Interviewer: The target is an ester cyclase from Actinomycetes.

Target sequence: MQKHDVDAVPDLRWEVKELLFDRDRIAVRAINYGTPVKEWLGVPPSGASFEIVEYAIYKVSDGRFVQMTALHDSAEMLRQLTAAR

Starting binder: MSMEEMIQVLKDILKKHDPELLELLKKNPEGAVGKFIENVNDRKVQRELYRKIPASQRHLPARVAAGAVFEILHEGAEEAAAEAAN

Predicted starting complex, target first:
């Protein structure tokens, strides 16, 4: 366990909203939530929370991951963490 | 920590949390995926995972969950193919 960083977002959680699979591919849509209490991704804590969707697609060949494509909106996360509440 | 290592950590946590889940997912993935989603969304499972992965990778849990499902499904497909060959 990484002691220094585990406390930065103590309420960190995710919710997998969709999980789809077909042969050699899996697709996921999830939402990530958190309220940092320490500096997180270069942003000091303000009591603000983030709620950010993430999409990921995986391809496997011969039992190994050969591709992973992911999209999450880091700019929106920073906007949420720096916005007036 | 590698993605493969994080996936194995999650699989171990899920096996402890719901001992039959991974086998059920191998045998009947469409019927078990909902239960898998419930387990990975469980706060006890998530907190244990976060204690074991680096903070710089905590934004990756959806990817780790997807990888775990895929490995389990792949194992099930290999087992089914071996049985069919008999």

All structures and binding outcomes here are computed, not measured.

What does the binder mutation P61V do?

Designer: It is predicted to bind about as well as the start. In helix 5, valine rests against the target's Trp14 just as proline does. A few nearby contacts drop away, including binder Val40's backbone hydrogen bond to Trp14, at no evident cost. The start remains the incumbent, the best design so far.

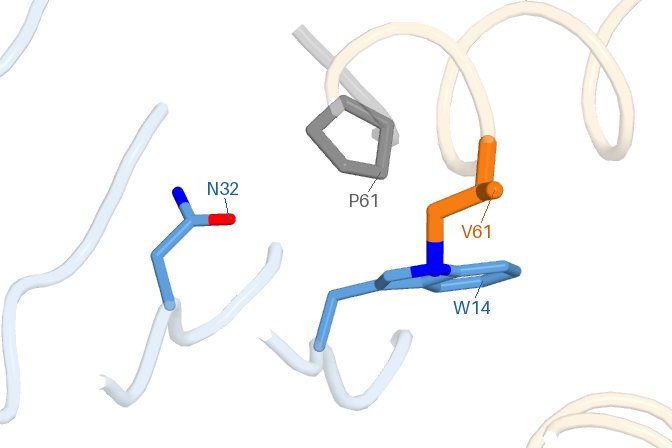
P61V beside target Trp14 and Asn32, with the old side chain gray, the new one orange and target residues blue. Here and below, any dashes link polar atoms that lie close in one sampled model; only those that persist from model to model count as bonds in the text.

Interviewer: And L73M, further along that helix?

Designer: No real change is predicted. Leucine and methionine are similarly sized hydrophobic residues, and either lies against the target's Phe21. The binder keeps Leu73.

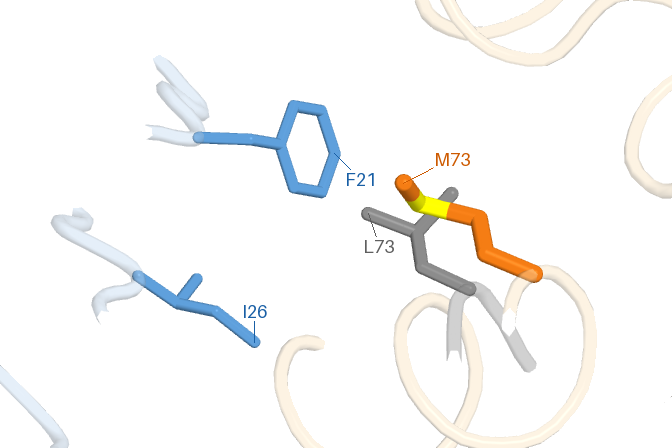
L73M with target Phe21 and Ile26.

Interviewer: What about A62I, also in helix 5?

Designer: That is a predicted gain. Alanine only grazes the target's Val28, Ala30, Glu54 and Tyr58, whereas isoleucine settles against Trp14, Val28 and Ala30. The larger side chain probably fills a hydrophobic space over the target's strands, though the binder also shifts, and its Phe70 loses touch with target Phe65. This variant becomes the incumbent.

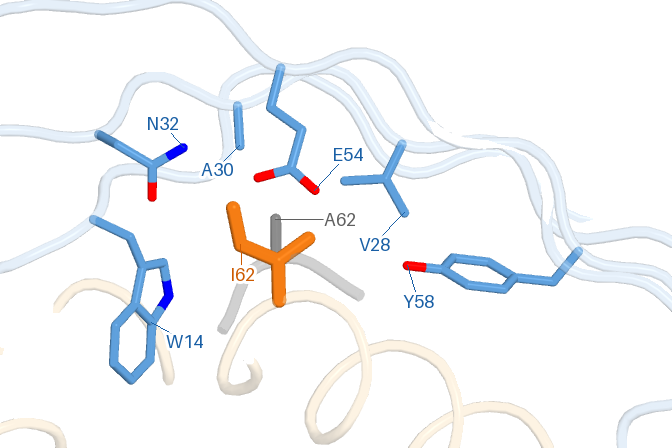
A62I among target Trp14, Val28, Ala30, Glu54 and Tyr58.

Interviewer: How does F70I fare on that background?

Designer: It is expected to be an equally strong binder. From helix 5, isoleucine meets the target's Ile26 and Val60 as phenylalanine does, so the aromatic ring seems dispensable. The incumbent stands.

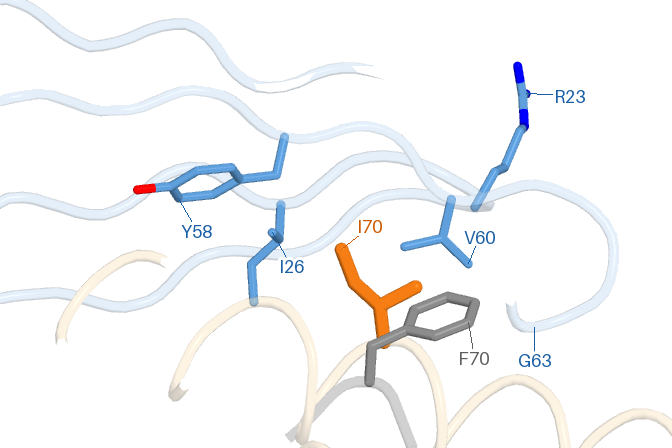
F70I near target Ile26, Tyr58 and Val60.

Interviewer: R63I removes a charge from helix 5. What follows?

Designer: Predicted binding holds level. In the incumbent, Arg63 leans on the target's Tyr58. Isoleucine keeps that contact and adds target Phe65 and Met68, but the extra hydrophobic contact brings no apparent benefit, and arginine stays.

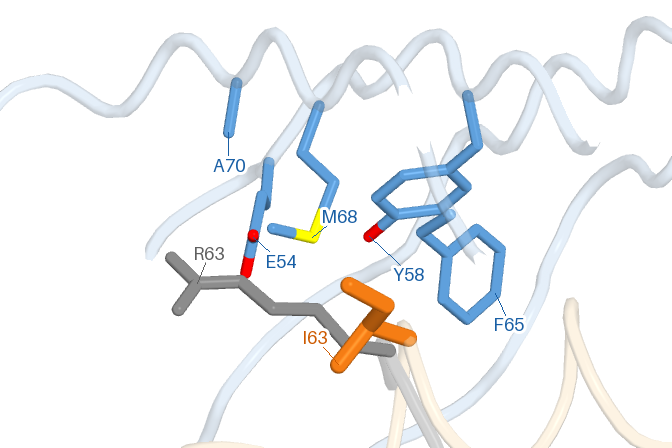
R63I with target Tyr58, Phe65 and Met68.

Interviewer: What happens when I62V shortens the side chain at binder position 62?

Designer: The design is predicted to bind much the same. Valine still reaches the target's Trp14, Val28 and Ala30, and touches Glu54 too. Either branched side chain appears large enough to occupy the space alanine leaves open. Ile62 is retained.

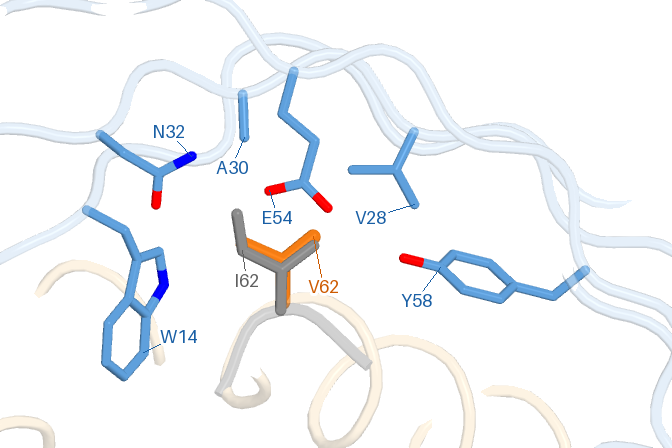
I62V among target Trp14, Val28, Ala30 and Glu54.

Interviewer: And R63K, which keeps the positive charge?

Designer: Neither gain nor loss is predicted. Lysine preserves arginine's contact with the target's Tyr58 and extends to Met68. The shape of the charged group seems to matter little, and the incumbent is unchanged.

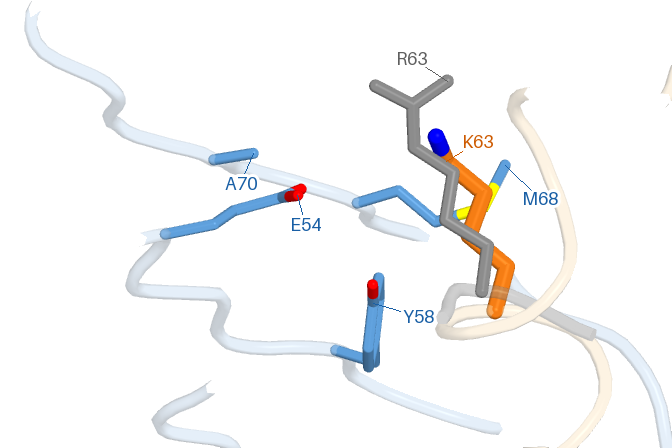
R63K beside target Glu54, Tyr58 and Met68.

Interviewer: This round, L73R puts a charge in place of a leucine. How does it do?

Designer: It is expected to bind on a par with the incumbent. Arginine still lies along the target's Phe21, presumably using its hydrocarbon stem, and adds a hydrogen bond to the backbone of target Arg23. That bond may only repay the cost of drawing a charged group away from water. Leucine stays.

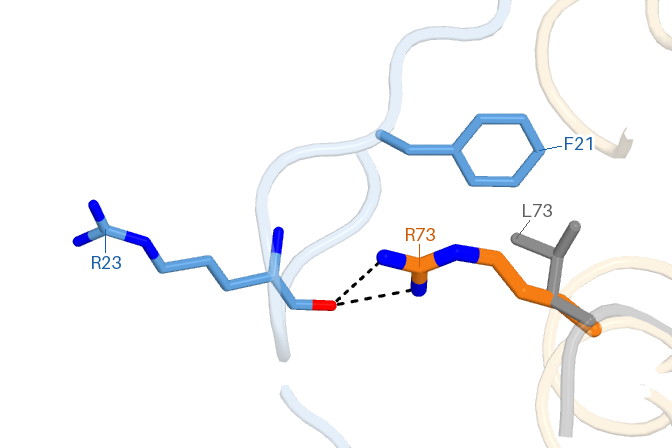
L73R with target Phe21 and Arg23.

Interviewer: Over in helix 4, what does Q46L do?

Designer: It is predicted to bind worse. The binder's Gln46 both touches the target's Trp14 and hydrogen bonds to its backbone. Leucine keeps the touch but cannot make the bond, which likely leaves a polar backbone group without its partner. Trp14 also trades contact with binder Tyr50 for contact with binder Ala65. The mutation is dropped.

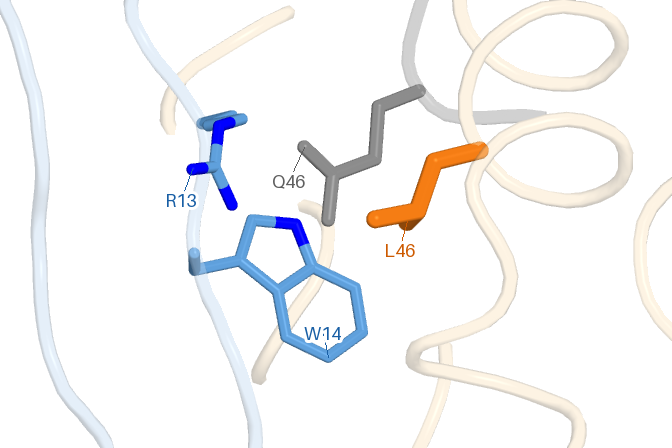
Q46L beside target Arg13 and Trp14.

Interviewer: What about R63V?

Designer: Expected binding is essentially unchanged. Like isoleucine, valine adds the target's Phe65 and Met68 to the Tyr58 contact. Elsewhere, binder Glu4 gains a salt bridge with target Arg64 while helix 3 sheds some contacts. Arg63 stays, though charged and hydrophobic residues seem to serve equally there.

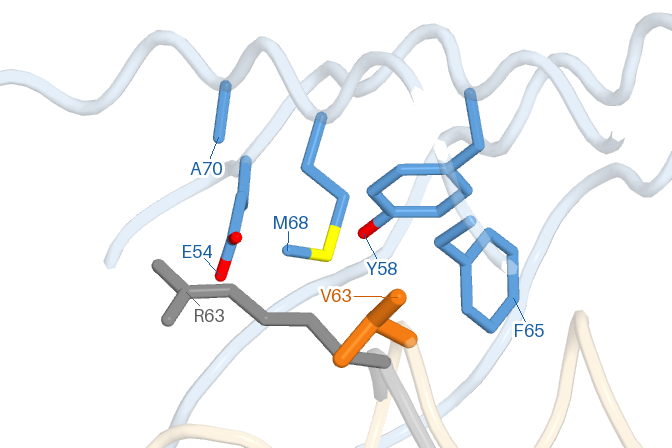
R63V with target Tyr58, Phe65 and Met68.

Interviewer: F70A cuts a ring down to a methyl group. What is the result?

Designer: A large predicted gain. Phenylalanine contacts the target's Ile26 and Val60, and alanine keeps only Val60. However, binder His74 now reaches the target's loop residues Asp62 and Gly63, and binder Glu4 forms the salt bridge with target Arg64. My inference is that bulk here keeps helix 5 from seating comfortably. Isoleucine, which makes no difference, may still be too big. The new incumbent carries A62I and F70A.

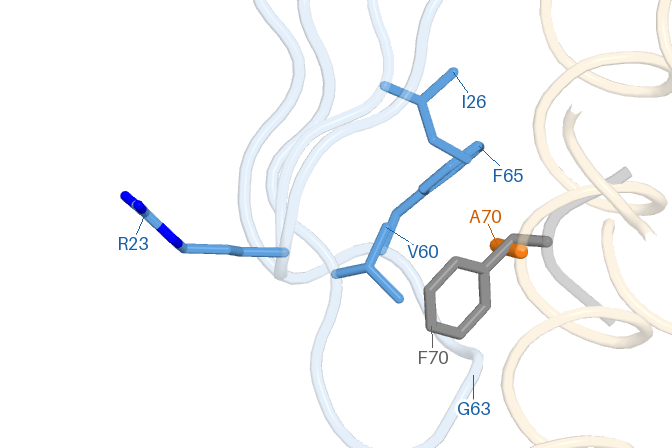
F70A near target Ile26, Val60, Gly63 and Phe65.

Interviewer: How does H59F, early in helix 5, compare?

Designer: It is predicted to bind comparably. Histidine touches the target's Lys3, while phenylalanine meets its Leu12 and Trp40 instead, and binder Ala55 picks up target Val6. Those partners suit a hydrophobic ring, so the contacts do not explain the flat result. The binder keeps His59.

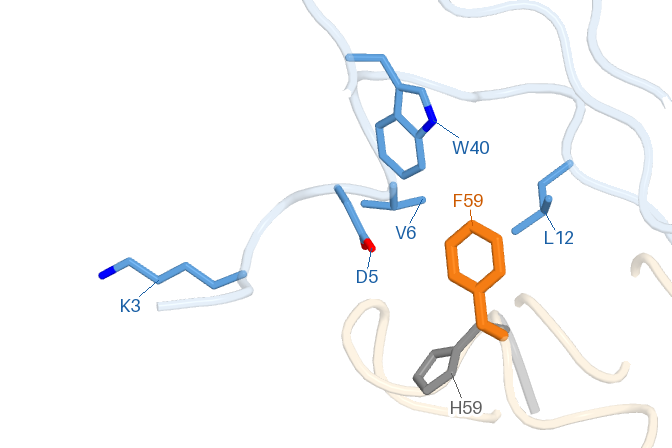
H59F with target Lys3, Leu12 and Trp40.

Interviewer: F36V swaps a ring for a small branched side chain in helix 3. What happens?

Designer: This is expected to be a far weaker binder. Phenylalanine presses against the target's Leu19, which valine hardly reaches. Other contacts rearrange: binder Arg63 gains a salt bridge with target Glu54 but leaves Tyr58, and binder Ile62 loses target Val28. The ring probably both covers Leu19 and supports the surrounding helices. Phe36 stays in the binder.

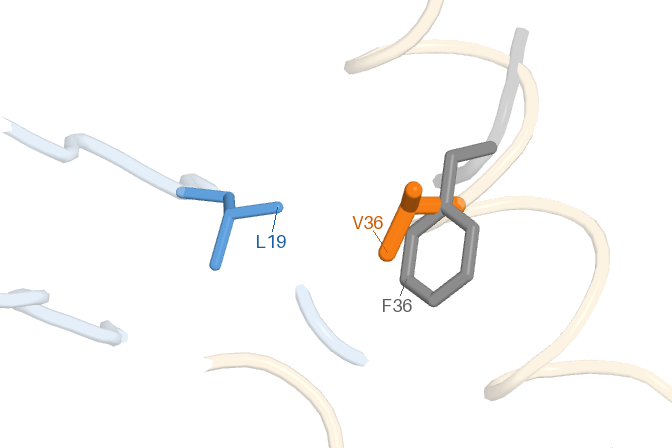
F36V beside target Leu19.

Interviewer: And A55R, in the loop before helix 5?

Designer: The prediction is a tie. Alanine just brushes the target's Val6, and arginine makes fuller contact. A charged side chain presumably has little to offer a valine at the rim of the site, and the mutation is not kept.

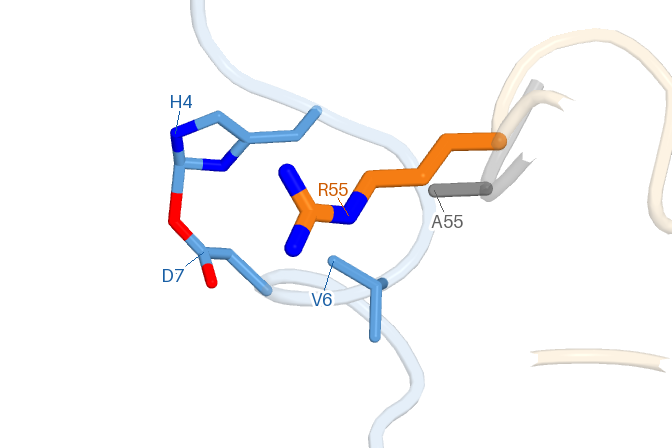
A55R near target His4, Val6 and Asp7.

Interviewer: What does Y50L do in helix 4?

Designer: It is predicted to bind better. Tyrosine and leucine both contact the target's Leu12 and Trp14, so those contacts alone do not explain it. Leucine may fit this hydrophobic patch more easily. Nearby, binder Arg43 gains a hydrogen bond to the backbone of target Leu12 and escapes a close approach to the like charge of target Arg13. Y50L joins the incumbent.

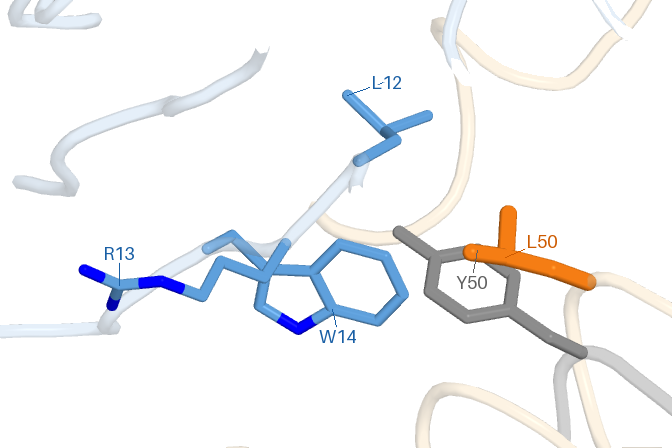
Y50L with target Leu12, Arg13 and Trp14.

Interviewer: And E30S, in helix 3?

Designer: Predicted binding barely moves. Glutamate lies against the target's Phe21, while the shorter serine scarcely meets it, and binder Ala66 gains contact with target Phe65. Other binder residues still cover Phe21, which may make this one expendable. The incumbent keeps Glu30.

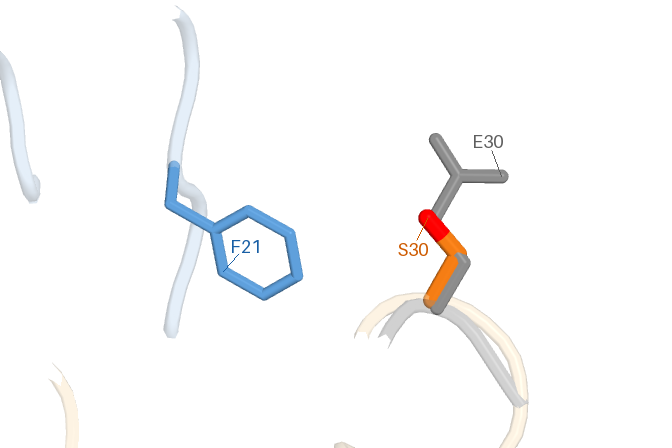
E30S beside target Phe21.

Interviewer: Which design comes out best overall?

Designer: The one carrying A62I, F70A and Y50L, which is predicted to bind far better than the start, with a confidently modelled interface.

Its sequence: MSMEEMIQVLKDILKKHDPELLELLKKNPEGAVGKFIENVNDRKVQRELLRKIPASQRHLPIRVAAGAVAEILHEGAEEAAAEAAN

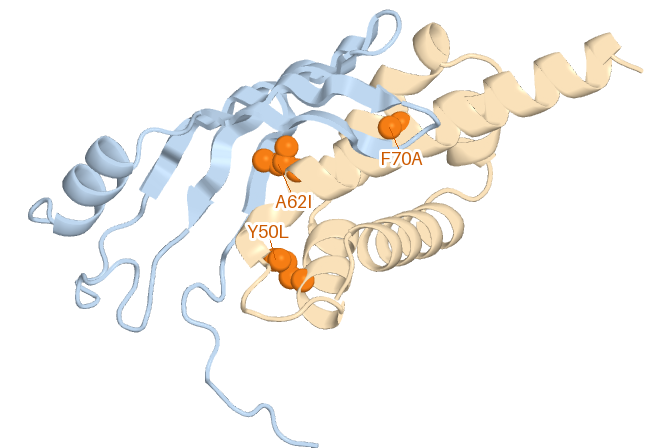
The whole final complex, with the target pale blue, the binder pale orange and side chains that differ from the start as orange spheres.

Interviewer: So what does this target want from a binder?

Designer: The predictions favor hydrophobic side chains sized to fit the face of its strands. On the binder, that means isoleucine or valine at 62 over target Trp14, Val28 and Ala30, phenylalanine at 36 against target Leu19, leucine at 50 beside target Leu12 and Trp14, and a small alanine at 70 opposite target Val60.

They also favor a polar partner for the target's backbone at Trp14, supplied by binder Gln46. Binder Asn41 and Arg43 make similar bonds in the model, though no round tests them. Binder positions 30, 55, 59, 61, 63 and 73 tolerate the substitutions tried, and added contacts there bring no predicted gain. The choices to avoid, by these predictions, are bulk at 70, too short a side chain at 36 or 62, and giving up the hydrogen bond at 46 for hydrophobic contact alone.